# Fitting an antibody Fv to the surface of SdhE

A protein surface that mixes nonpolar side chains, charges and exposed backbone poses a difficult chemical problem. A binder has to cover the nonpolar groups while replacing the hydrogen bonds that polar groups lose when water is displaced. The site studied here, on the FAD assembly factor SdhE from Candidatus Glomeribacter gigasporarum, was such a surface.

Target sequence: MGFIILIMPHLFTSSLRLLELRRLRWRARRGRLENDLIFERFFSRYETALDGSDIEILRRILALSDDVLSNILLMRIHPEGEWATPEMMRMWARLRSV

Starting Fv: VH: QVQLQESGPGLVKPSETLSLTCTVSGGSISNRYRRWGWIRQPPGKGLEWIGSIYSSGSPSYNPSLKSRVTISVDTSKNQFSLKMNSMTAADTAVYYCARSDQEPVMPGLILRDDEAEYWGQGTLVTVSS VL: QSALTQPPSVSGAPGQRVAISCTGSSANDGLKLYVHWYQQLPRTAPKLLIYGNDKRASGVPDRFSGSQSGTSASLVITGLQPEDEADYFCQSLESIGNAIVFGTGTKVTVL

All structures and outcomes described here were predicted by a model, and none was measured experimentally. Binder residues are marked VH or VL, and numbering runs sequentially along each chain rather than following an antibody scheme.

In the starting model, CDR-H3 made most of the interface. VH G108, I110 and R112 formed backbone-to-backbone hydrogen bonds with target E80, H78 and R76, respectively. VH L109 lay against target I72, I77, P79 and W83, while VH L111 and VL Y34 rested on target R76. Each trial was compared with the baseline, the best design up to that point.

## The CDR-H3 segment facing target I77 to W83

Trial 1 introduced VH V105R + L109M, and predicted affinity fell. VH V105 had rested on target I77, part of the nonpolar patch covered by VH L109. The variant could not be placed reliably, so its contacts were unknown. A charged arginine and a more flexible methionine could each have suited that patch less well, but their effects could not be separated.

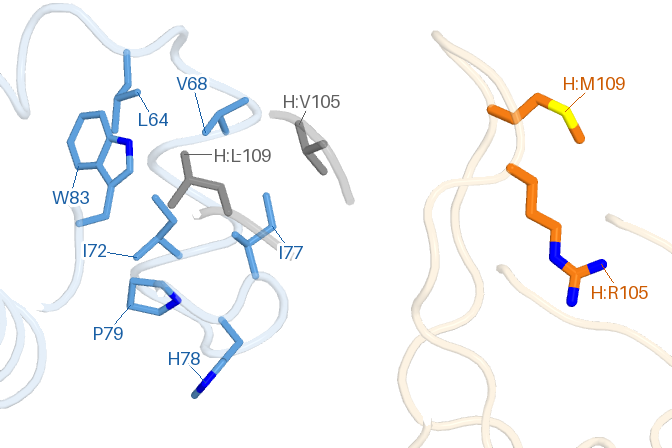
VH V105R + L109M are laid onto the baseline pose near target I72, I77, P79 and W83, with old side chains gray, new ones orange and target residues blue. Dashes in these pictures mark polar contacts in a single prediction; the text follows the consensus of the predictions, so the two can differ.

In trial 2, VH P107N was predicted to be damaging. The proline had only grazed target W83, and the model found no dependable pose for the variant. Because proline restricts the backbone, its value may have lain in shaping the loop just ahead of the hydrogen-bonded segment.

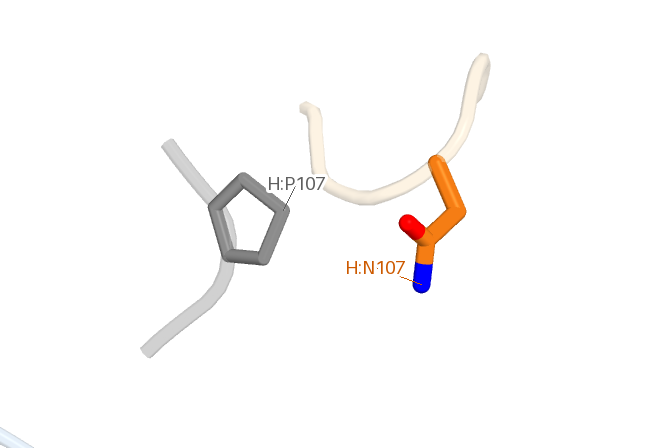
VH P107N is laid onto the baseline pose, with no target residue close enough to be drawn.

Trial 3 combined VH G108T + VL G97V and lowered predicted affinity. VH G108 had bonded to the backbone of target E80, whereas VL G97, in CDR-L3, had no persistent target contact. The variant's placement was uncertain. Glycine allows backbone angles that β-branched residues adopt poorly, so either mutation might have strained its loop.

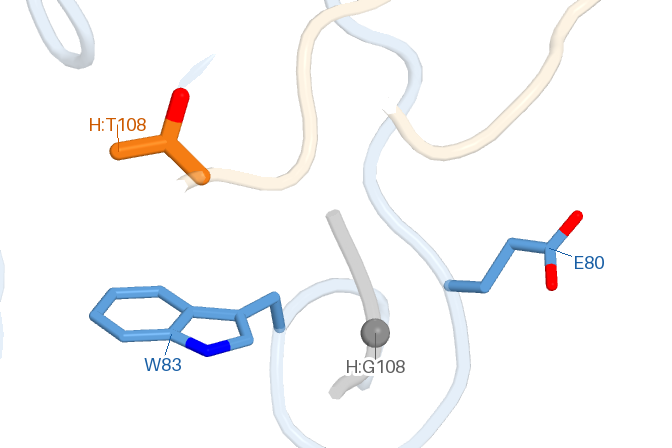
VH G108T is laid onto the baseline pose beside target E80 and W83.

With VH L109F + I110R in trial 4, predicted affinity fell. The leucine had occupied the nonpolar patch, and the isoleucine had lain against target E80 while bonding to the backbone of target H78. No reliable pose emerged. Phenylalanine may have been the wrong shape for the patch, and any attraction between the arginine and target E80 was evidently insufficient. The starting design remained the baseline.

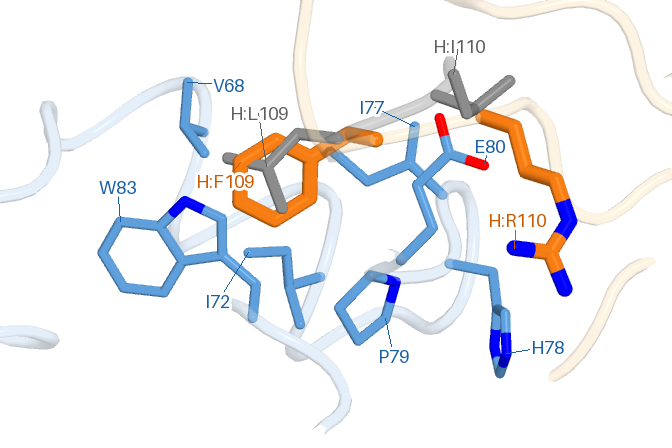
VH L109F + I110R are shown with target residues including I72, I77, H78, E80 and W83.

## The VL rim beside target L74 to R76

Trial 5 tested VH A116L + VL N53D, and predicted affinity rose. VH position 116 made no lasting target contact before or after. In CDR-L2, the new aspartate lightly touched target R76, where the asparagine had made no steady contact, and elsewhere VH R32 gained a salt bridge with target E80. A negative charge near the target arginine was a plausible benefit, although neither mutation was tested alone. Both entered the baseline.

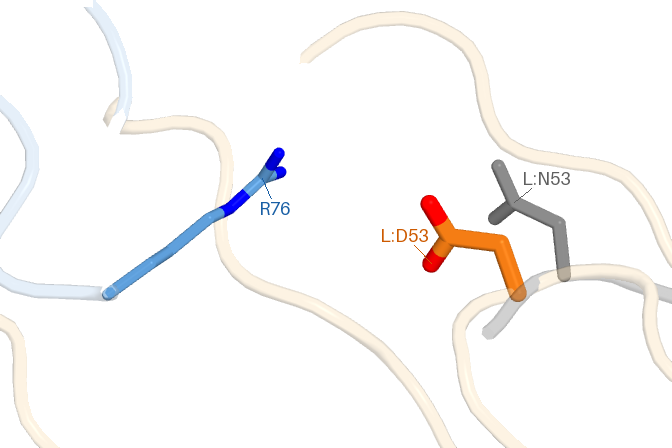
VL N53D is shown beside target R76.

VL S95I, in trial 6, was predicted to be tolerated, with essentially no change. The CDR-L3 serine had brushed target M75, and the isoleucine brushed target L74 as well. Such glancing contact probably buried too little surface to matter, and the mutation was not kept.

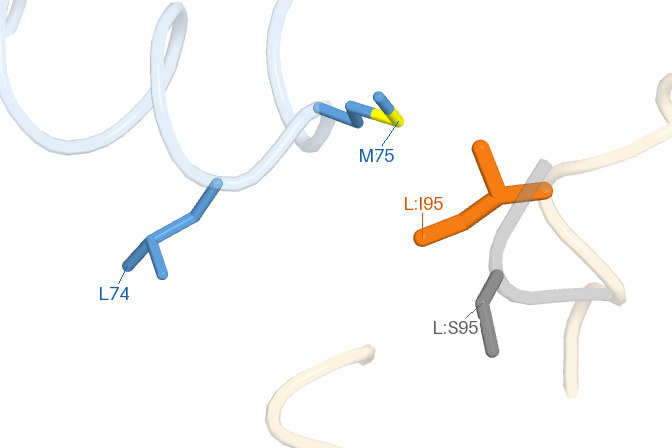
VL S95I is shown near target L74 and M75, with the old binder laid onto the new pose.

## The backbone pairing at target H78 and the VL loops

In trial 7, VH I110T + VL K32G made predicted affinity fall sharply. In the baseline, VH I110 lay against target E80, and VL K32 made a backbone hydrogen bond to target R76. The variant had no trustworthy pose. Threonine kept the β-branch but reduced nonpolar surface, while glycine could have loosened CDR-L1, so either might have contributed.

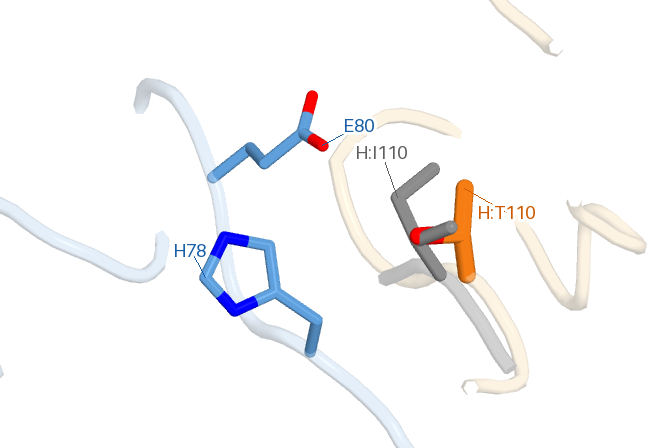
VH I110T is shown with target H78 and E80.

Trial 8, VH I110P + VL L31I, was predicted to be severely damaging. VL L31 had made only marginal contact with target L74, whereas VH I110 had paired with the backbone of target H78. Proline lacks an amide hydrogen and fits such pairing poorly. This offered a likely explanation, though the variant could not be positioned reliably and the VL mutation was not isolated.

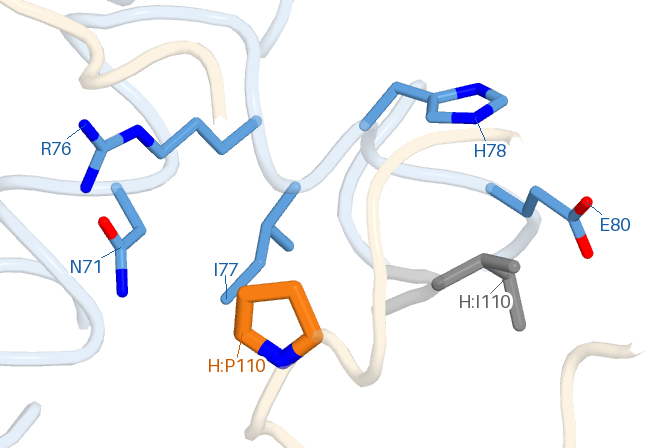
VH I110P is laid onto the baseline pose near target R76, I77, H78 and E80.

Trial 9 joined VH I110K + VL S95I, and predicted affinity fell steeply. No dependable pose showed what became of the old contacts with target H78, E80 and M75. However, VL S95I alone had been tolerated on this same baseline, which pointed to the lysine. Despite the nearby glutamate, VH position 110 appeared to prefer a branched, nonpolar side chain to a flexible, positive one. None of these pairs was retained.

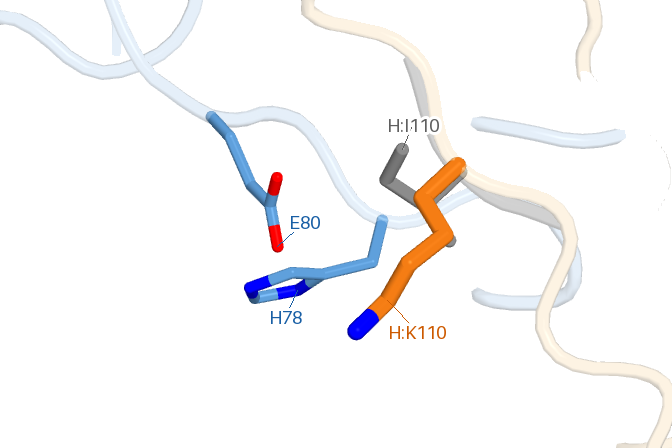
VH I110K is shown beside target H78 and E80.

## The flanks of CDR-H3 and the neighbouring loops

In trial 10, VH M106R + D114N left predicted affinity about the same. The methionine had skimmed target L64, and the arginine skimmed target L64 and W83. VH position 114 had no stable target contact in either form. Both sites seemed peripheral enough to accept a change of charge, and the baseline stayed as it was.

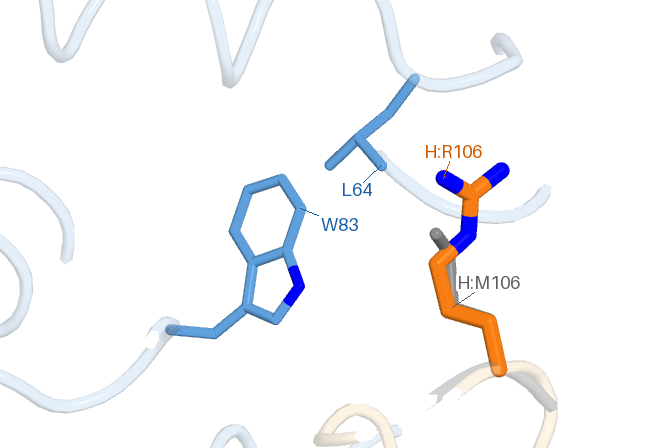
VH M106R is shown near target L64 and W83.

Trial 11 made the single mutation VH E117Q, which was predicted to be advantageous. Neither glutamate nor glutamine contacted the target steadily, but VH D113 gained a salt bridge with target R76. The effect was therefore probably indirect: removing a charge from this acidic stretch of CDR-H3 may have let VH D113 settle toward the arginine. The mutation was carried forward.

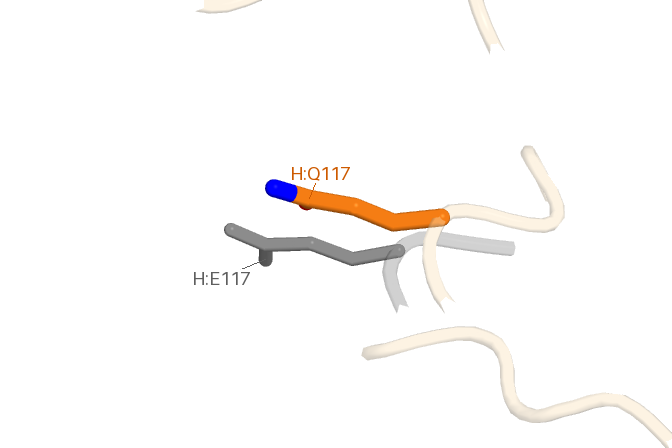
VH E117Q is shown, with no target residue near enough to be drawn.

With VH P59A + VL K32V in trial 12, predicted affinity fell. Neither position held a steady target contact in this baseline or in the variant, and VL Y34 even gained a hydrogen bond to target N71. The contacts did not explain the loss, and the pair was discarded.

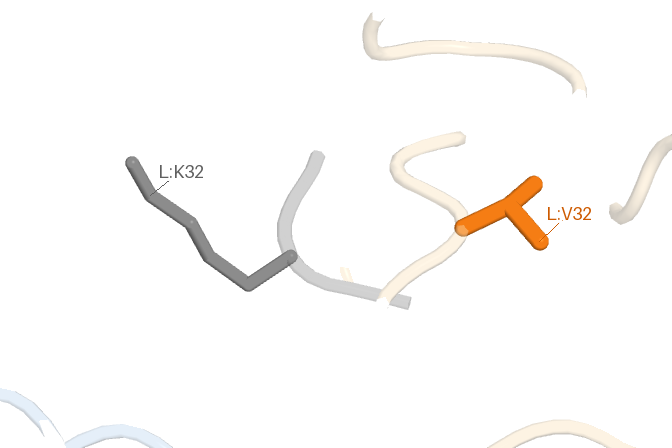
VL K32V is shown with the old binder laid onto the new pose and no target residue within drawing range.

## The side chains around target E80 and R76

Trial 13 introduced VH I110V + VL L93V, and predicted affinity rose. Like isoleucine, VH V110 bonded to the backbone of target H78 and lay against target E80. VL position 93 had no steady target contact in either design, but VL K32 gained a hydrogen bond to the backbone of target M75. Valine was both nonpolar and β-branched, a combination that suits extended backbone and that the earlier replacements at VH position 110 had lacked. The gain could not be assigned to either mutation, and both joined the baseline.

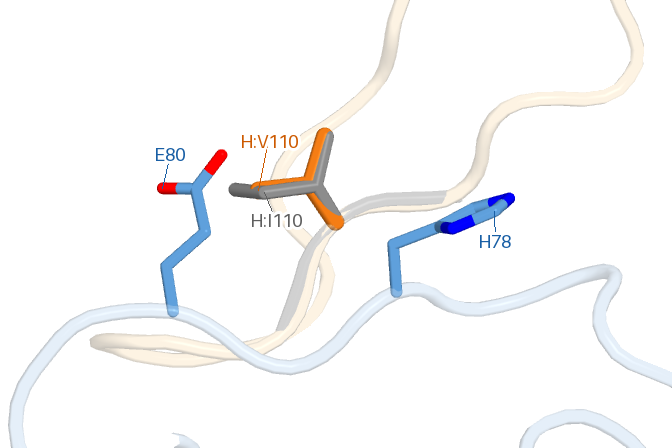
VH I110V is shown with target H78 and E80.

In trial 14, VH V110T + D113Y was predicted to be damaging. The threonine kept the backbone pairing and exchanged packing against target E80 for a hydrogen bond to it. The tyrosine lost the aspartate's salt bridge with target R76 and found no steady replacement. Elsewhere, VH M106 lost its packing against target L64, VH R112 its salt bridge with target E80, and VL K32 its bond to target M75. New contacts from VH R112 and VL K32 around target M75 and R76 apparently did not compensate, and the pair was dropped.

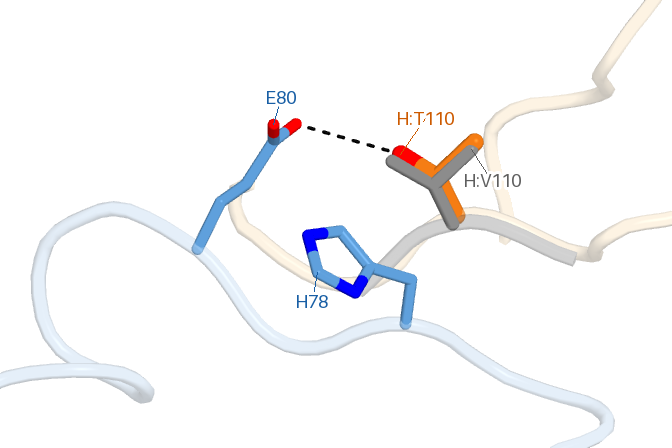
VH V110T is shown next to target H78 and E80.

Trial 15, VL K32T + Y34D, produced a large fall in predicted affinity. The lysine had lain against target M75 and bonded to its backbone, and the threonine did neither. The aspartate replaced the tyrosine's packing against target R76 with a salt bridge. Meanwhile, the salt bridges from VH D113 to target R76 and from VH R112 to target E80 disappeared, as did the packing of VH L111 against target I77, although VH R112 gained contact with target M75. The new aspartate may have competed with VH D113 for the same arginine, but the missing lysine could also have mattered. Neither mutation was kept.

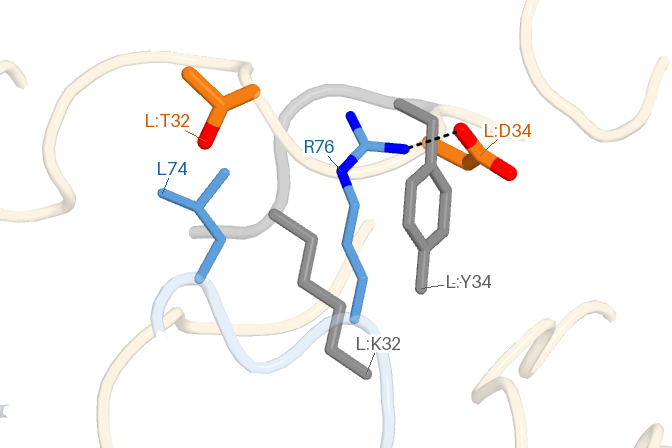
VL K32T + Y34D are shown near target L74 and R76, with the old binder laid onto the new pose.

Trial 16 tested VL Y34N alone, and predicted affinity fell. The asparagine still rested against target R76, but VH R112 lost its salt bridge with target E80, and VL K32 lost its bond to the backbone of target M75. The broad aromatic ring may have supported the arginine, and the contacts around it, better than a small polar side chain could. The tyrosine was retained.

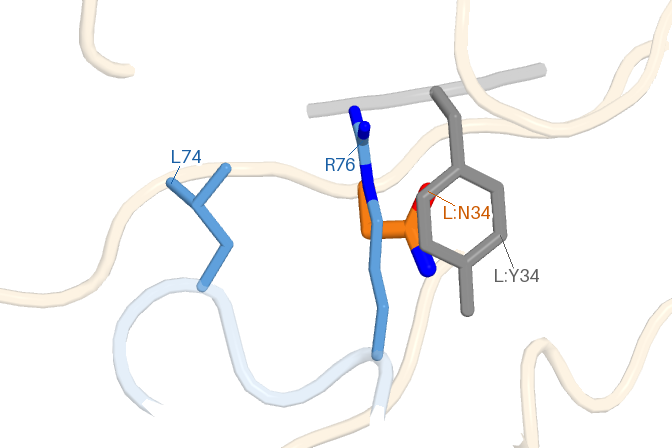
VL Y34N is shown beside target L74 and R76.

## The interface as a whole

The best design was that of trial 13, carrying VH I110V + A116L + E117Q and VL N53D + L93V. Its predicted affinity was far higher than that of the starting Fv, and its interface was modelled with moderate confidence.

Final Fv: VH: QVQLQESGPGLVKPSETLSLTCTVSGGSISNRYRRWGWIRQPPGKGLEWIGSIYSSGSPSYNPSLKSRVTISVDTSKNQFSLKMNSMTAADTAVYYCARSDQEPVMPGLVLRDDELQYWGQGTLVTVSS VL: QSALTQPPSVSGAPGQRVAISCTGSSANDGLKLYVHWYQQLPRTAPKLLIYGDDKRASGVPDRFSGSQSGTSASLVITGLQPEDEADYFCQSVESIGNAIVFGTGTKVTVL

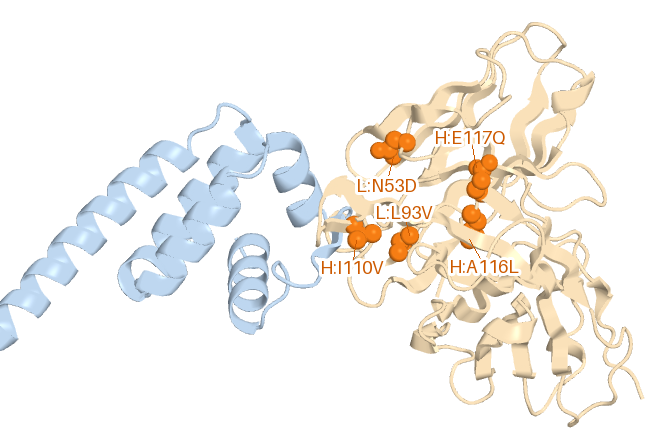
The whole final complex is shown with the target pale blue, the binder pale orange and the side chains that differ from the start as orange spheres.

The predictions favored a binder whose CDR-H3 backbone paired with target R76, H78 and E80, through VH R112, V110 and G108. Nonpolar side chains surrounded this pairing: VH L109 on target I72, I77, P79 and W83, and VH V105 and L111 on target I77. At VH position 110, the preferred side chain was nonpolar and β-branched, either valine or isoleucine.

Around this core, the favored design matched the target's charges, with VH R32 and R112 at target E80 and VH D113 at target R76, helped indirectly by a neutral glutamine at VH position 117. CDR-L1 completed the site, placing aromatic VL Y34 against target R76, VL K32 at target M75 and VL L33 on target L74.

The predictions argued against asparagine in place of VH P107, small polar residues in place of VL Y34, and charged, polar or proline residues at VH position 110. Mutations at VH V105, G108, L109 and D113 and at VL K32 were also disfavored, although, as at VH position 110, the evidence came from paired mutations. A new salt bridge or hydrogen bond brought no predicted benefit when established contacts were lost alongside it.